# Side-chain swaps in a minibinder against YbeY

The starting design is a 64-residue minibinder with four helices, and it has no reliably predicted position on its target, the endoribonuclease YbeY from Desulfonatronovibrio. All structures and outcomes here are computed, and none comes from measured binding.

Target sequence: MINIEPDKYLTAWTGLSKRELKDIVRSIASELGNNDPDIDILISDDVSMRDYNQRFLGMEGPTNVLSFPEDNPDMPQCLGQLIINADAVRRESVLYGQDPVSYMVRLMVHGILHLAGFDHGPAMDEFSDKIMLTFNV

Starting binder: RPAFFPLRLVKYLKLFGFSPEESQKIYKKLKNPEYRKRFDEIMEEDGEDNKEAVKEFLEYLLKQ

Co-folded model of the target and the binder:
Amino acid sequence: MINIEPDKYLTAWTGLSKRELKDIVRSIASELGNNDPDIDILISDDVSMRDYNQRFLGMEGPTNVLSFPEDNPDMPQCLGQLIINADAVRRESVLYGQDPVSYMVRLMVHGILHLAGFDHGPAMDEFSDKIMLTFNV
Amino acid sequence: RPAFFPLRLVKYLKLFGFSPEESQKIYKKLKNPEYRKRFDEIMEEDGEDNKEAVKEFLEYLLKQ
């Protein structure tokens, strides 16, 4: 089951429906061989992310994504939970000259790969780039 | 499992006045599958005293 909350800003600035975002998540998980993913995605802001980052990781400042893997081998379809900072998406997409929706999808790909047990490195970057190509028309 | 676990956990950590340092310790304990299962069961219980049961469990985790 794919849950995406809260969506009060999500549809307004992305132009994508909740269904379309769930289809994107489903496509990412399918590339991992997970055709029935169980994941929660929270869209948040700088203020909340600063608090979450401190309470969960003991780090200061806002971040763009927080990942909470399920880490249960008996439930391989359960990826866990992501928190995505919409303020960071808007700010960083401008900084890097990328479309905000494309940038958010890139963060979702990286977050989901992390939930699936990938570590930062060349293999994760290569797979992330491969997955991103599936979203270009 | 309970939907949006991190959001629900932070809600209770703030409600009960746990510090950021205490919050980190509690979260690390909840990575243990047995503790996480018990937390999820308490969160699924229907009842007027659910908040007190949650608080008592989080305080227990902090002492472990």

Each variant is made from the best design so far and compared with it. Swaps are always in the binder, and a variant's swaps are kept only if it does better.

## Helices 1 and 2 and the N-terminal loop

Could swapping Lys28 to Gln, in helix 2, weaken the interaction with the target?

Result: Unlikely; predicted binding stays similar. The swap removes a positive charge, and the glutamine only grazes target Phe56.

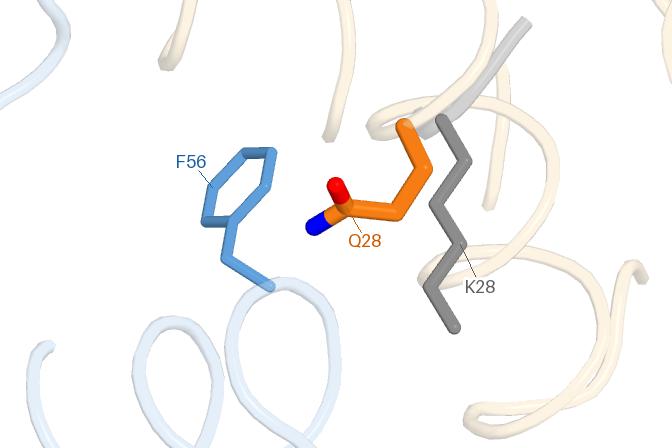
Lys28 to Gln near target Phe56, with the old side chain gray, the new one orange and target residues blue. Dashes in these pictures mark polar contacts in a single prediction; only those that persist from model to model count as bonds in the text.

Does the Tyr27 to Trp variant, also changed in helix 2, bind less well than the best design so far?

Result: No, it is predicted to bind about as well. The larger ring rests against target Phe56 and Phe68, a chemically reasonable aromatic pairing that brings no clear gain.

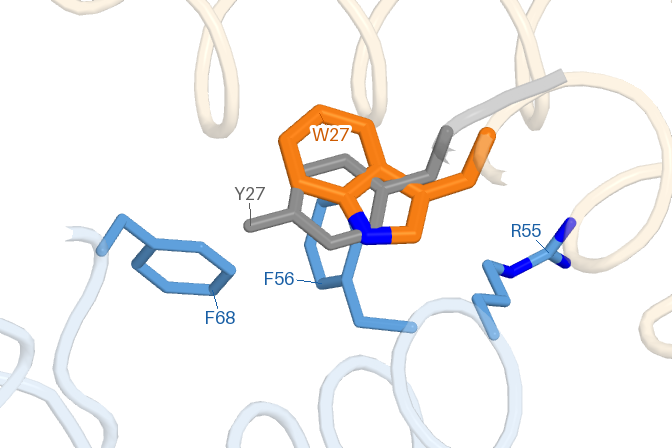
Tyr27 to Trp with target Arg55, Phe56 and Phe68.

If we introduced Pro6 to Ser and Lys14 to Asp in helix 1, with Ser23 to Glu in helix 2, should we expect improvement?

Result: No, expect a decline. The binder becomes more acidic and still has no dependable placement, so contacts cannot explain the drop.

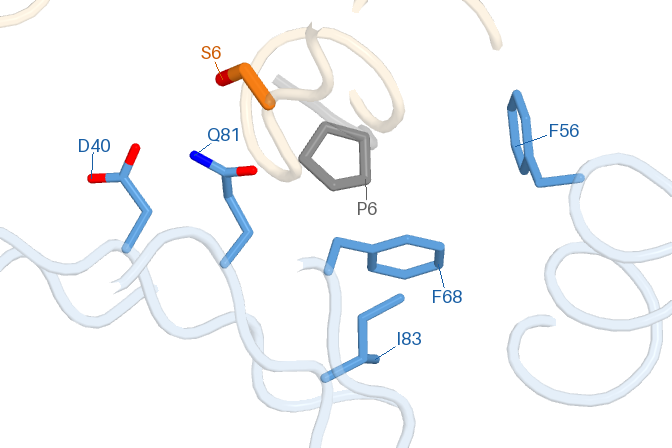
Pro6 to Ser with target Asp40, Phe56, Phe68, Gln81 and Ile83.

Would you estimate that Phe4 to Ser in the N-terminal loop, with Val10 to Leu and Ser23 to Trp in helices 1 and 2, improves, impairs or maintains binding?

Result: It likely impairs binding. One aromatic ring goes and another appears elsewhere, but the position remains uncertain and no single swap can be blamed.

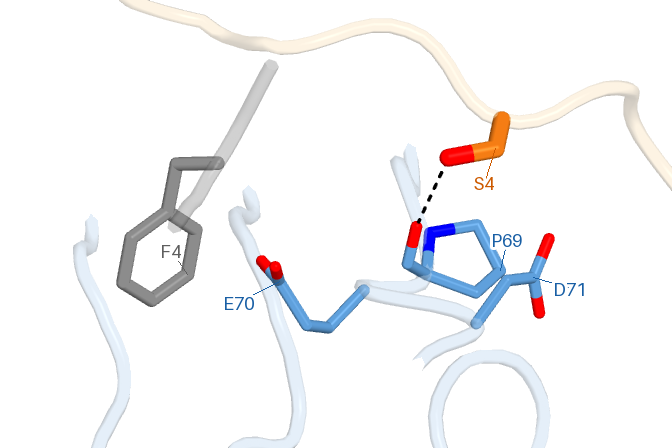
Phe4 to Ser near target Pro69, Glu70 and Asp71, with the old binder laid onto the new pose.

Could Arg1 to Glu, Ala3 to Ile and Phe4 to Glu, all in the N-terminal loop, weaken the interaction?

Result: Yes, they likely weaken it. The loop turns from positive to negative, though with the binder still unplaced there are no contacts to interpret. The starting design remains the best so far.

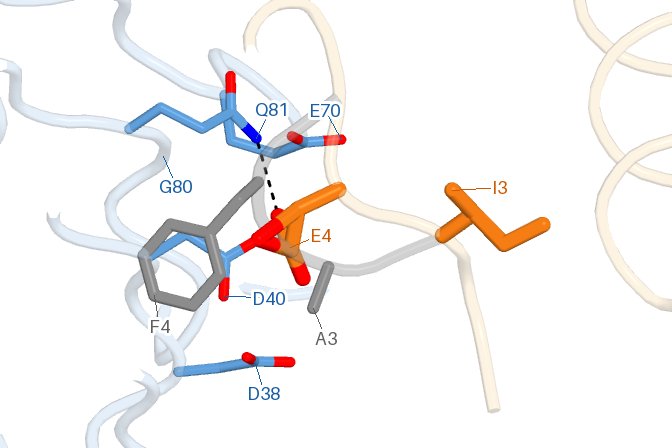
Phe4 to Glu and Ala3 to Ile near target Asp38, Asp40, Glu70 and Gln81, with the old binder laid onto the new pose.

Does the Pro6 to Ile variant, changed in helix 1, bind less well than the best design so far?

Result: No, it is predicted to bind better, and the swap is kept. The binder now has a defined position, with Ile6 nestled against target Phe56, Phe68 and Gln81 and its backbone hydrogen-bonded to Gln81. Isoleucine offers a branched hydrophobic side chain and the backbone NH that proline lacks. The earlier serine also had that NH, which hints that the side chain matters, although that variant carried other swaps.

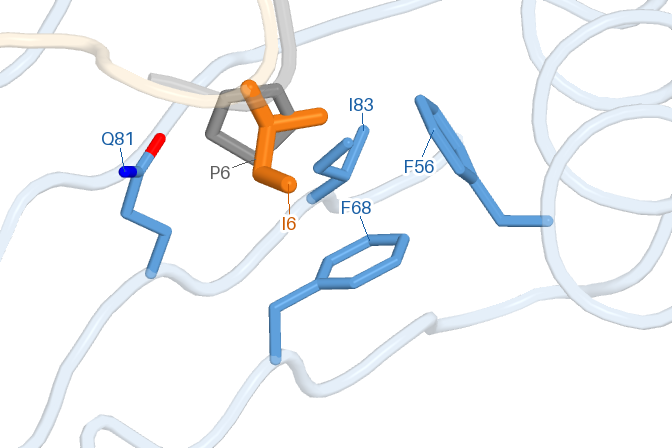
Pro6 to Ile with target Phe56, Phe68, Gln81 and Ile83.

## Helices 1 and 2 and the target's Asp51 to Gly58 stretch

If we introduced Val10 to His in helix 1 and Gln24 to His in helix 2, should we expect improvement?

Result: Yes, a large improvement is expected, and both swaps are kept. His10 preserves the valine's packing on target Tyr52 and Phe56 and adds a hydrogen bond to target Asp51. Where Gln24 leaned on target Phe56, His24 makes a backbone-to-backbone hydrogen bond with Arg55, bonds to the backbone of Phe56, and lies against Leu57 and Gly58.

Elsewhere, binder Ile6 reaches target Tyr52, while binder Lys14 loses its salt bridge to target Asp51. Histidine can both pack and hydrogen-bond, which plausibly suits this partly aromatic, partly polar surface, but the credit belongs to the pair.

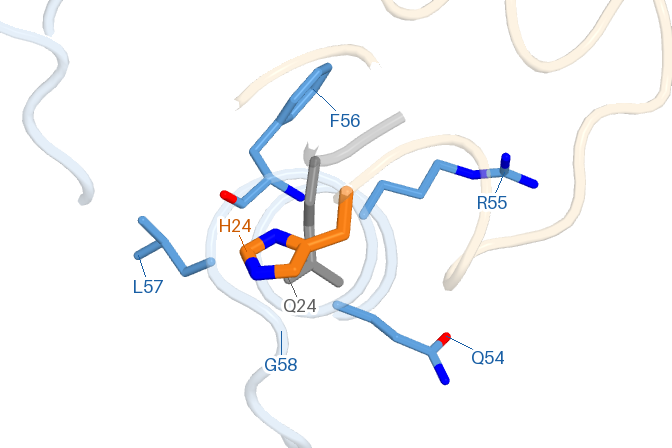
Gln24 to His with target Gln54, Arg55, Phe56, Leu57 and Gly58.

On this new background, does Lys28 to Gln improve, impair or maintain binding?

Result: It likely maintains it. The lysine has no lasting contact to lose, and the glutamine again just brushes target Phe56.

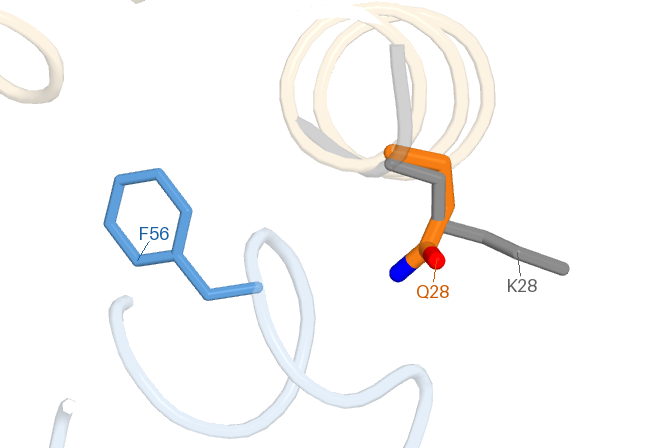
Lys28 to Gln beside target Phe56.

Could Phe5 to Ser in helix 1, together with His24 to Tyr, weaken the interaction?

Result: Yes, the predicted weakening is severe, and the binder no longer has a trustworthy placement. Phe5 had a backbone hydrogen bond to target Gln81, and His24 gripped the target from Arg55 to Gly58. Tyrosine may be too long for the histidine's niche, or losing the phenylalanine may unsettle helix 1.

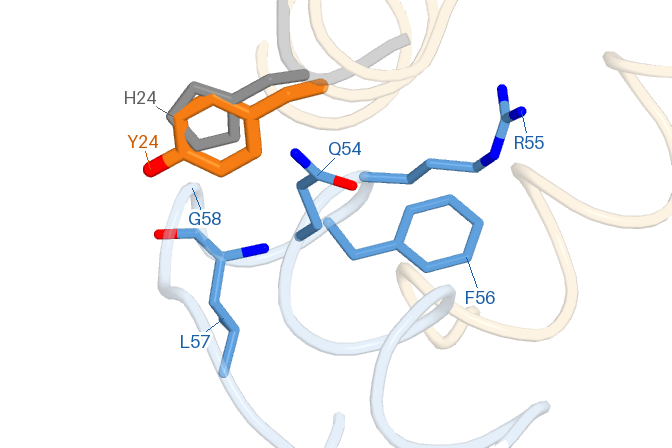
His24 to Tyr with target Gln54 through Gly58, the variant laid onto the earlier design's pose.

Does the variant with Lys25 to Glu and Lys28 to Gln, both in helix 2, bind less well than the best design so far?

Result: No, it should bind about as well. Position 25 makes no persistent target contact with either charge, and Gln28 only skims target Phe56.

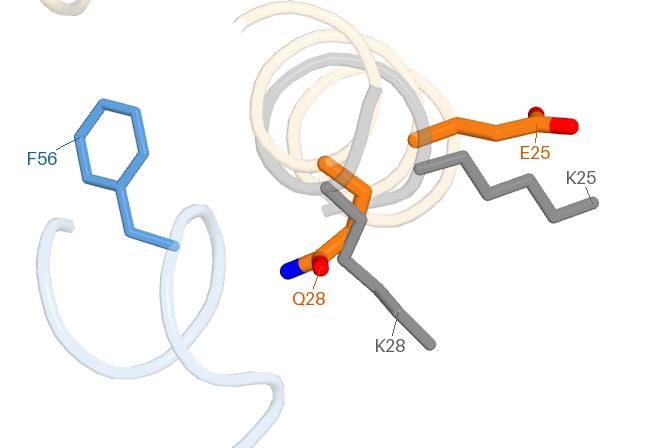
Lys28 to Gln and Lys25 to Glu, with target Phe56.

## The N-terminal loop and the helices that follow

If we introduced Phe4 to Tyr, His10 to Arg and Ser23 to Pro, should we expect improvement?

Result: No, expect a steep decline, with the binder's position becoming uncertain. All three original residues touch the target. Phe4 lies on its Asn3, Glu5 and Asp40, His10 bonds to its Asp51, and Ser23 packs against and bonds to its Arg55. Proline removes the serine's hydroxyl and may distort helix 2, while arginine may fit poorly in place of a compact ring. Their separate effects are unknown.

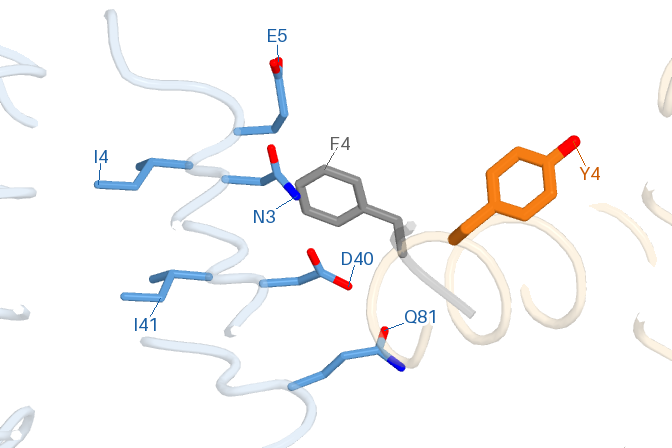
Phe4 to Tyr with target Asn3, Glu5, Asp40 and Gln81, the variant laid onto the earlier design's pose.

Would you estimate that Phe4 to Leu with Phe5 to Ile improves, impairs or maintains binding?

Result: It likely impairs it. Leu4 keeps the packing and backbone hydrogen bond with target Asp40 but no longer covers Asn3 and Glu5. Ile5 loses the backbone bond to target Gln81 and hardly touches that residue. Binder Arg1 also loses its salt bridge to target Asp38, and binder Ile6 slips off target Tyr52. Hydrophobicity alone seems insufficient, and one or both rings may help seat this segment on the target's strands.

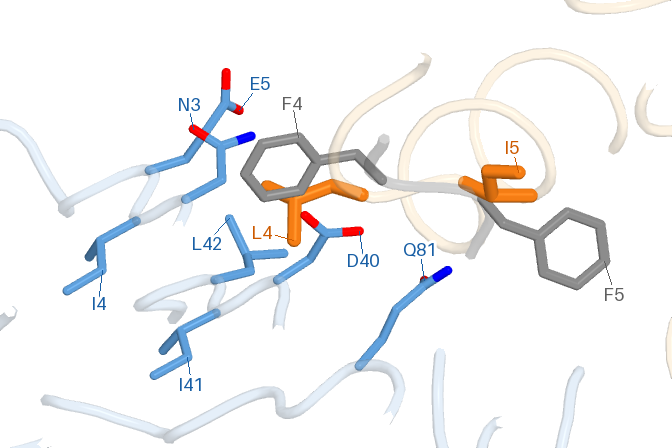
Phe4 to Leu and Phe5 to Ile with target Asn3, Glu5, Asp40, Leu42 and Gln81.

Could Arg1 to Lys with Ile6 to Tyr weaken the interaction?

Result: Yes, it likely weakens it greatly. Arg1 formed salt bridges with target Asp38 and Asp40 and touched Cys78, whereas Lys1 merely rests on target Glu70. Tyr6 retains the isoleucine's contacts except the one with target Tyr52.

Binder Phe4 gains target Leu42, but binder Leu13 leaves target Phe56 and binder Arg36 loses its salt bridge to target Glu70. The bulkier ring may shift the binder, though the lost arginine could matter as much.

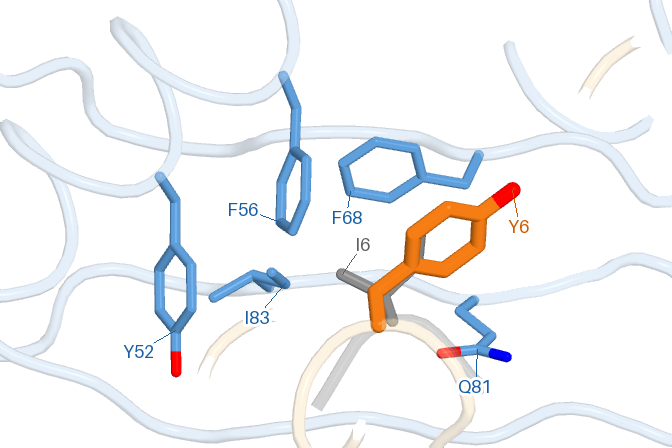
Ile6 to Tyr with target Tyr52, Phe56, Phe68, Gln81 and Ile83.

Does the variant with Ala3 to Arg in the loop, plus Leu7 to Tyr and Lys11 to Arg in helix 1, bind less well than the best design so far?

Result: No, it is predicted to bind better, and all three swaps are kept. Ala3 scarcely reached target Asn3 and Asp40, but Arg3 forms salt bridges with target Asp38 and Asp40, while binder Arg1 gives up its bridge to Asp40. Tyr7 sits on target Leu42 as the leucine did, and position 11 has no stable contact either way. A long, positive side chain at this acidic patch is a plausible source of the gain, but Arg3 is not tested alone.

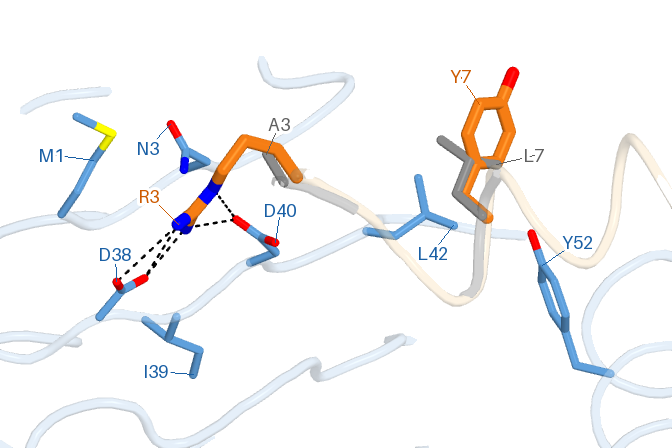
Ala3 to Arg and Leu7 to Tyr with target Asn3, Asp38, Asp40, Leu42 and Tyr52.

If we introduced Lys25 to Glu by itself, should we expect improvement?

Result: No, expect no meaningful change. Neither side chain engages the target consistently. Binder Arg3 picks up a contact with target Met1, without evident benefit.

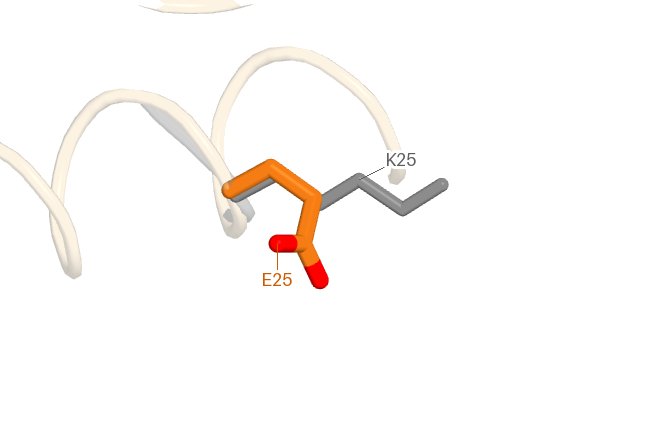
Lys25 to Glu, with no target residue near enough to draw.

Would you estimate that Leu9 to Pro, in helix 1, improves, impairs or maintains binding?

Result: It likely impairs it severely, and the binder cannot be placed with confidence. Leu9 packed against target Phe56. Proline shortens that side chain and removes a helical backbone hydrogen bond, probably disturbing the helix that also carries binder Ile6 and His10.

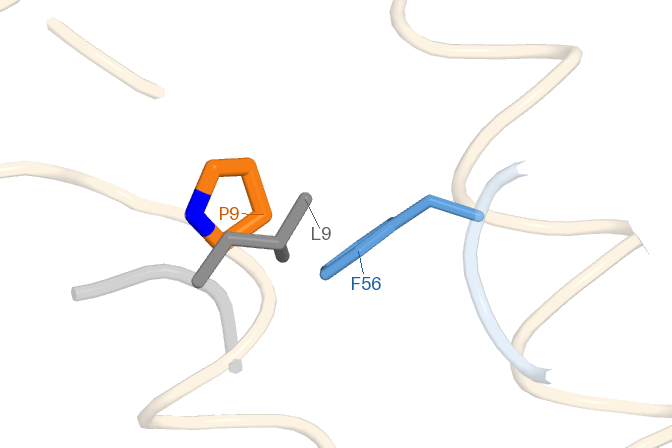
Leu9 to Pro beside target Phe56, the variant laid onto the earlier design's pose.

## Helices 3 and 4

Could Arg38 to Glu, in helix 3, weaken the interaction?

Result: Unlikely; predicted binding stays similar. Neither residue holds a contact with the target, which probably explains why reversing the charge is tolerated.

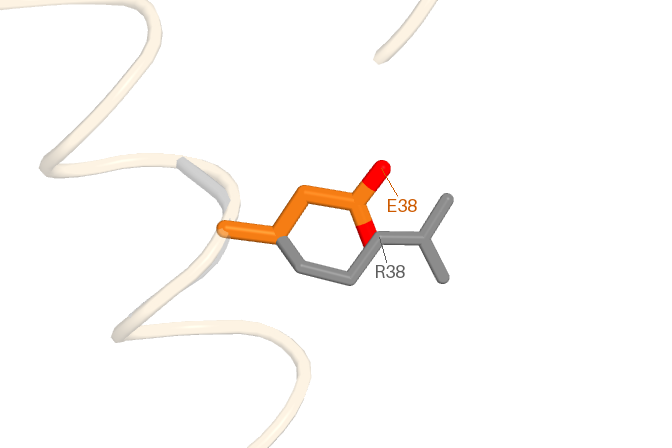
Arg38 to Glu, with no target residue close enough to show.

Does the variant combining Arg38 to Glu with Lys51 to Glu, in helix 4, bind less well than the best design so far?

Result: No, it should bind about as well. Both binder positions lack regular target contacts before and after the swaps.

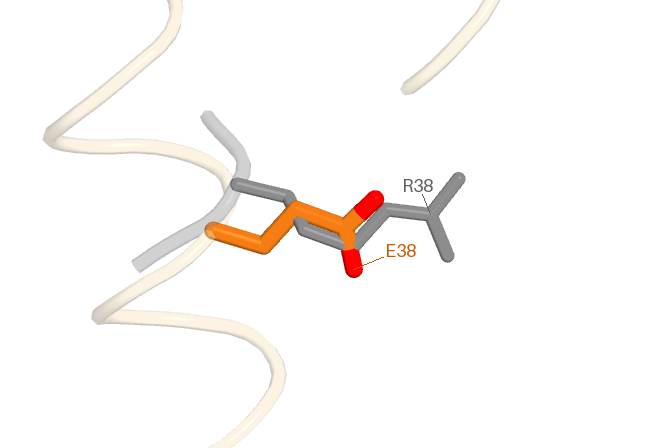
Arg38 to Glu in the double variant, with no target residue within drawing range.

If we introduced Lys37 to Glu in helix 3 and Lys63 to Glu in helix 4, should we expect improvement?

Result: No, expect little change. Neither position keeps in touch with the target. Binder Arg36 loses its salt bridge to target Glu70, which suggests that this bridge is dispensable.

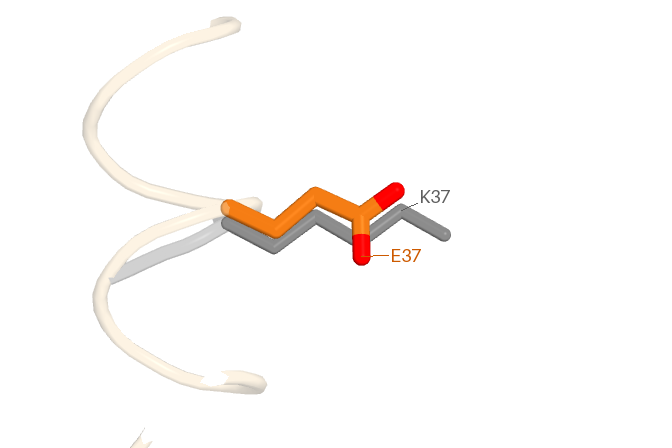
Lys37 to Glu, with no target residue nearby to draw.

## The whole interface

The best design overall carries Ala3 to Arg, Pro6 to Ile, Leu7 to Tyr, Val10 to His, Lys11 to Arg and Gln24 to His. It is predicted to bind far better than the starting design, with a confidently modelled interface.

Final binder: RPRFFIYRLHRYLKLFGFSPEESHKIYKKLKNPEYRKRFDEIMEEDGEDNKEAVKEFLEYLLKQ

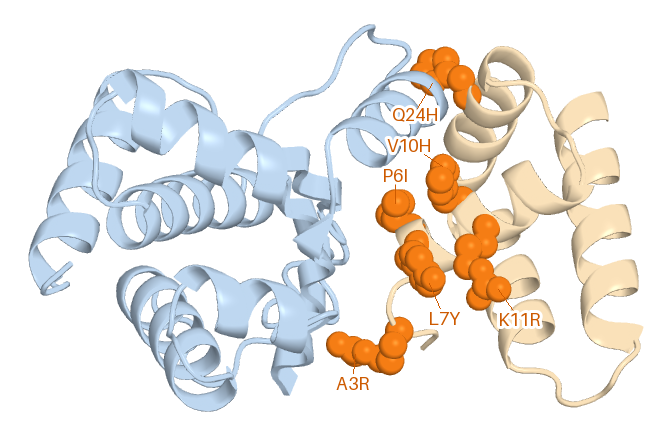
The final complex, with the target pale blue, the binder pale orange and side chains that differ from the start as orange spheres.

The predictions favor a binder that surrounds target Phe56 with hydrophobic and ring-bearing side chains, here Ile6, Leu9, His10, Leu13 and Tyr27. Isoleucine at position 6 has the most direct support, and it also reaches target Tyr52, Phe68 and Gln81. Along the target's helix, the favored partners both pack and hydrogen-bond: His10 at target Asp51, Ser23 at target Arg55, and His24 from target Arg55 to Gly58. Binder Phe18 and Pro20 add contacts with Arg55.

On the target's strands, the predictions favor arginine at binder position 3 facing Asp38 and Asp40, phenylalanines at positions 4 and 5 with backbone bonds to Asp40 and Gln81, and a large side chain at position 7 over Leu42. Binder Arg1 and Arg36 pair with target Glu70.

They argue against proline at binder positions 6 and 9. With less certainty, because the swaps came in groups, they also disfavor replacing the two phenylalanines, either histidine, Ser23 or Arg1, or putting tyrosine at position 6. Removing or reversing charges at binder positions 25, 28, 37, 38, 51 and 63 offers no predicted gain.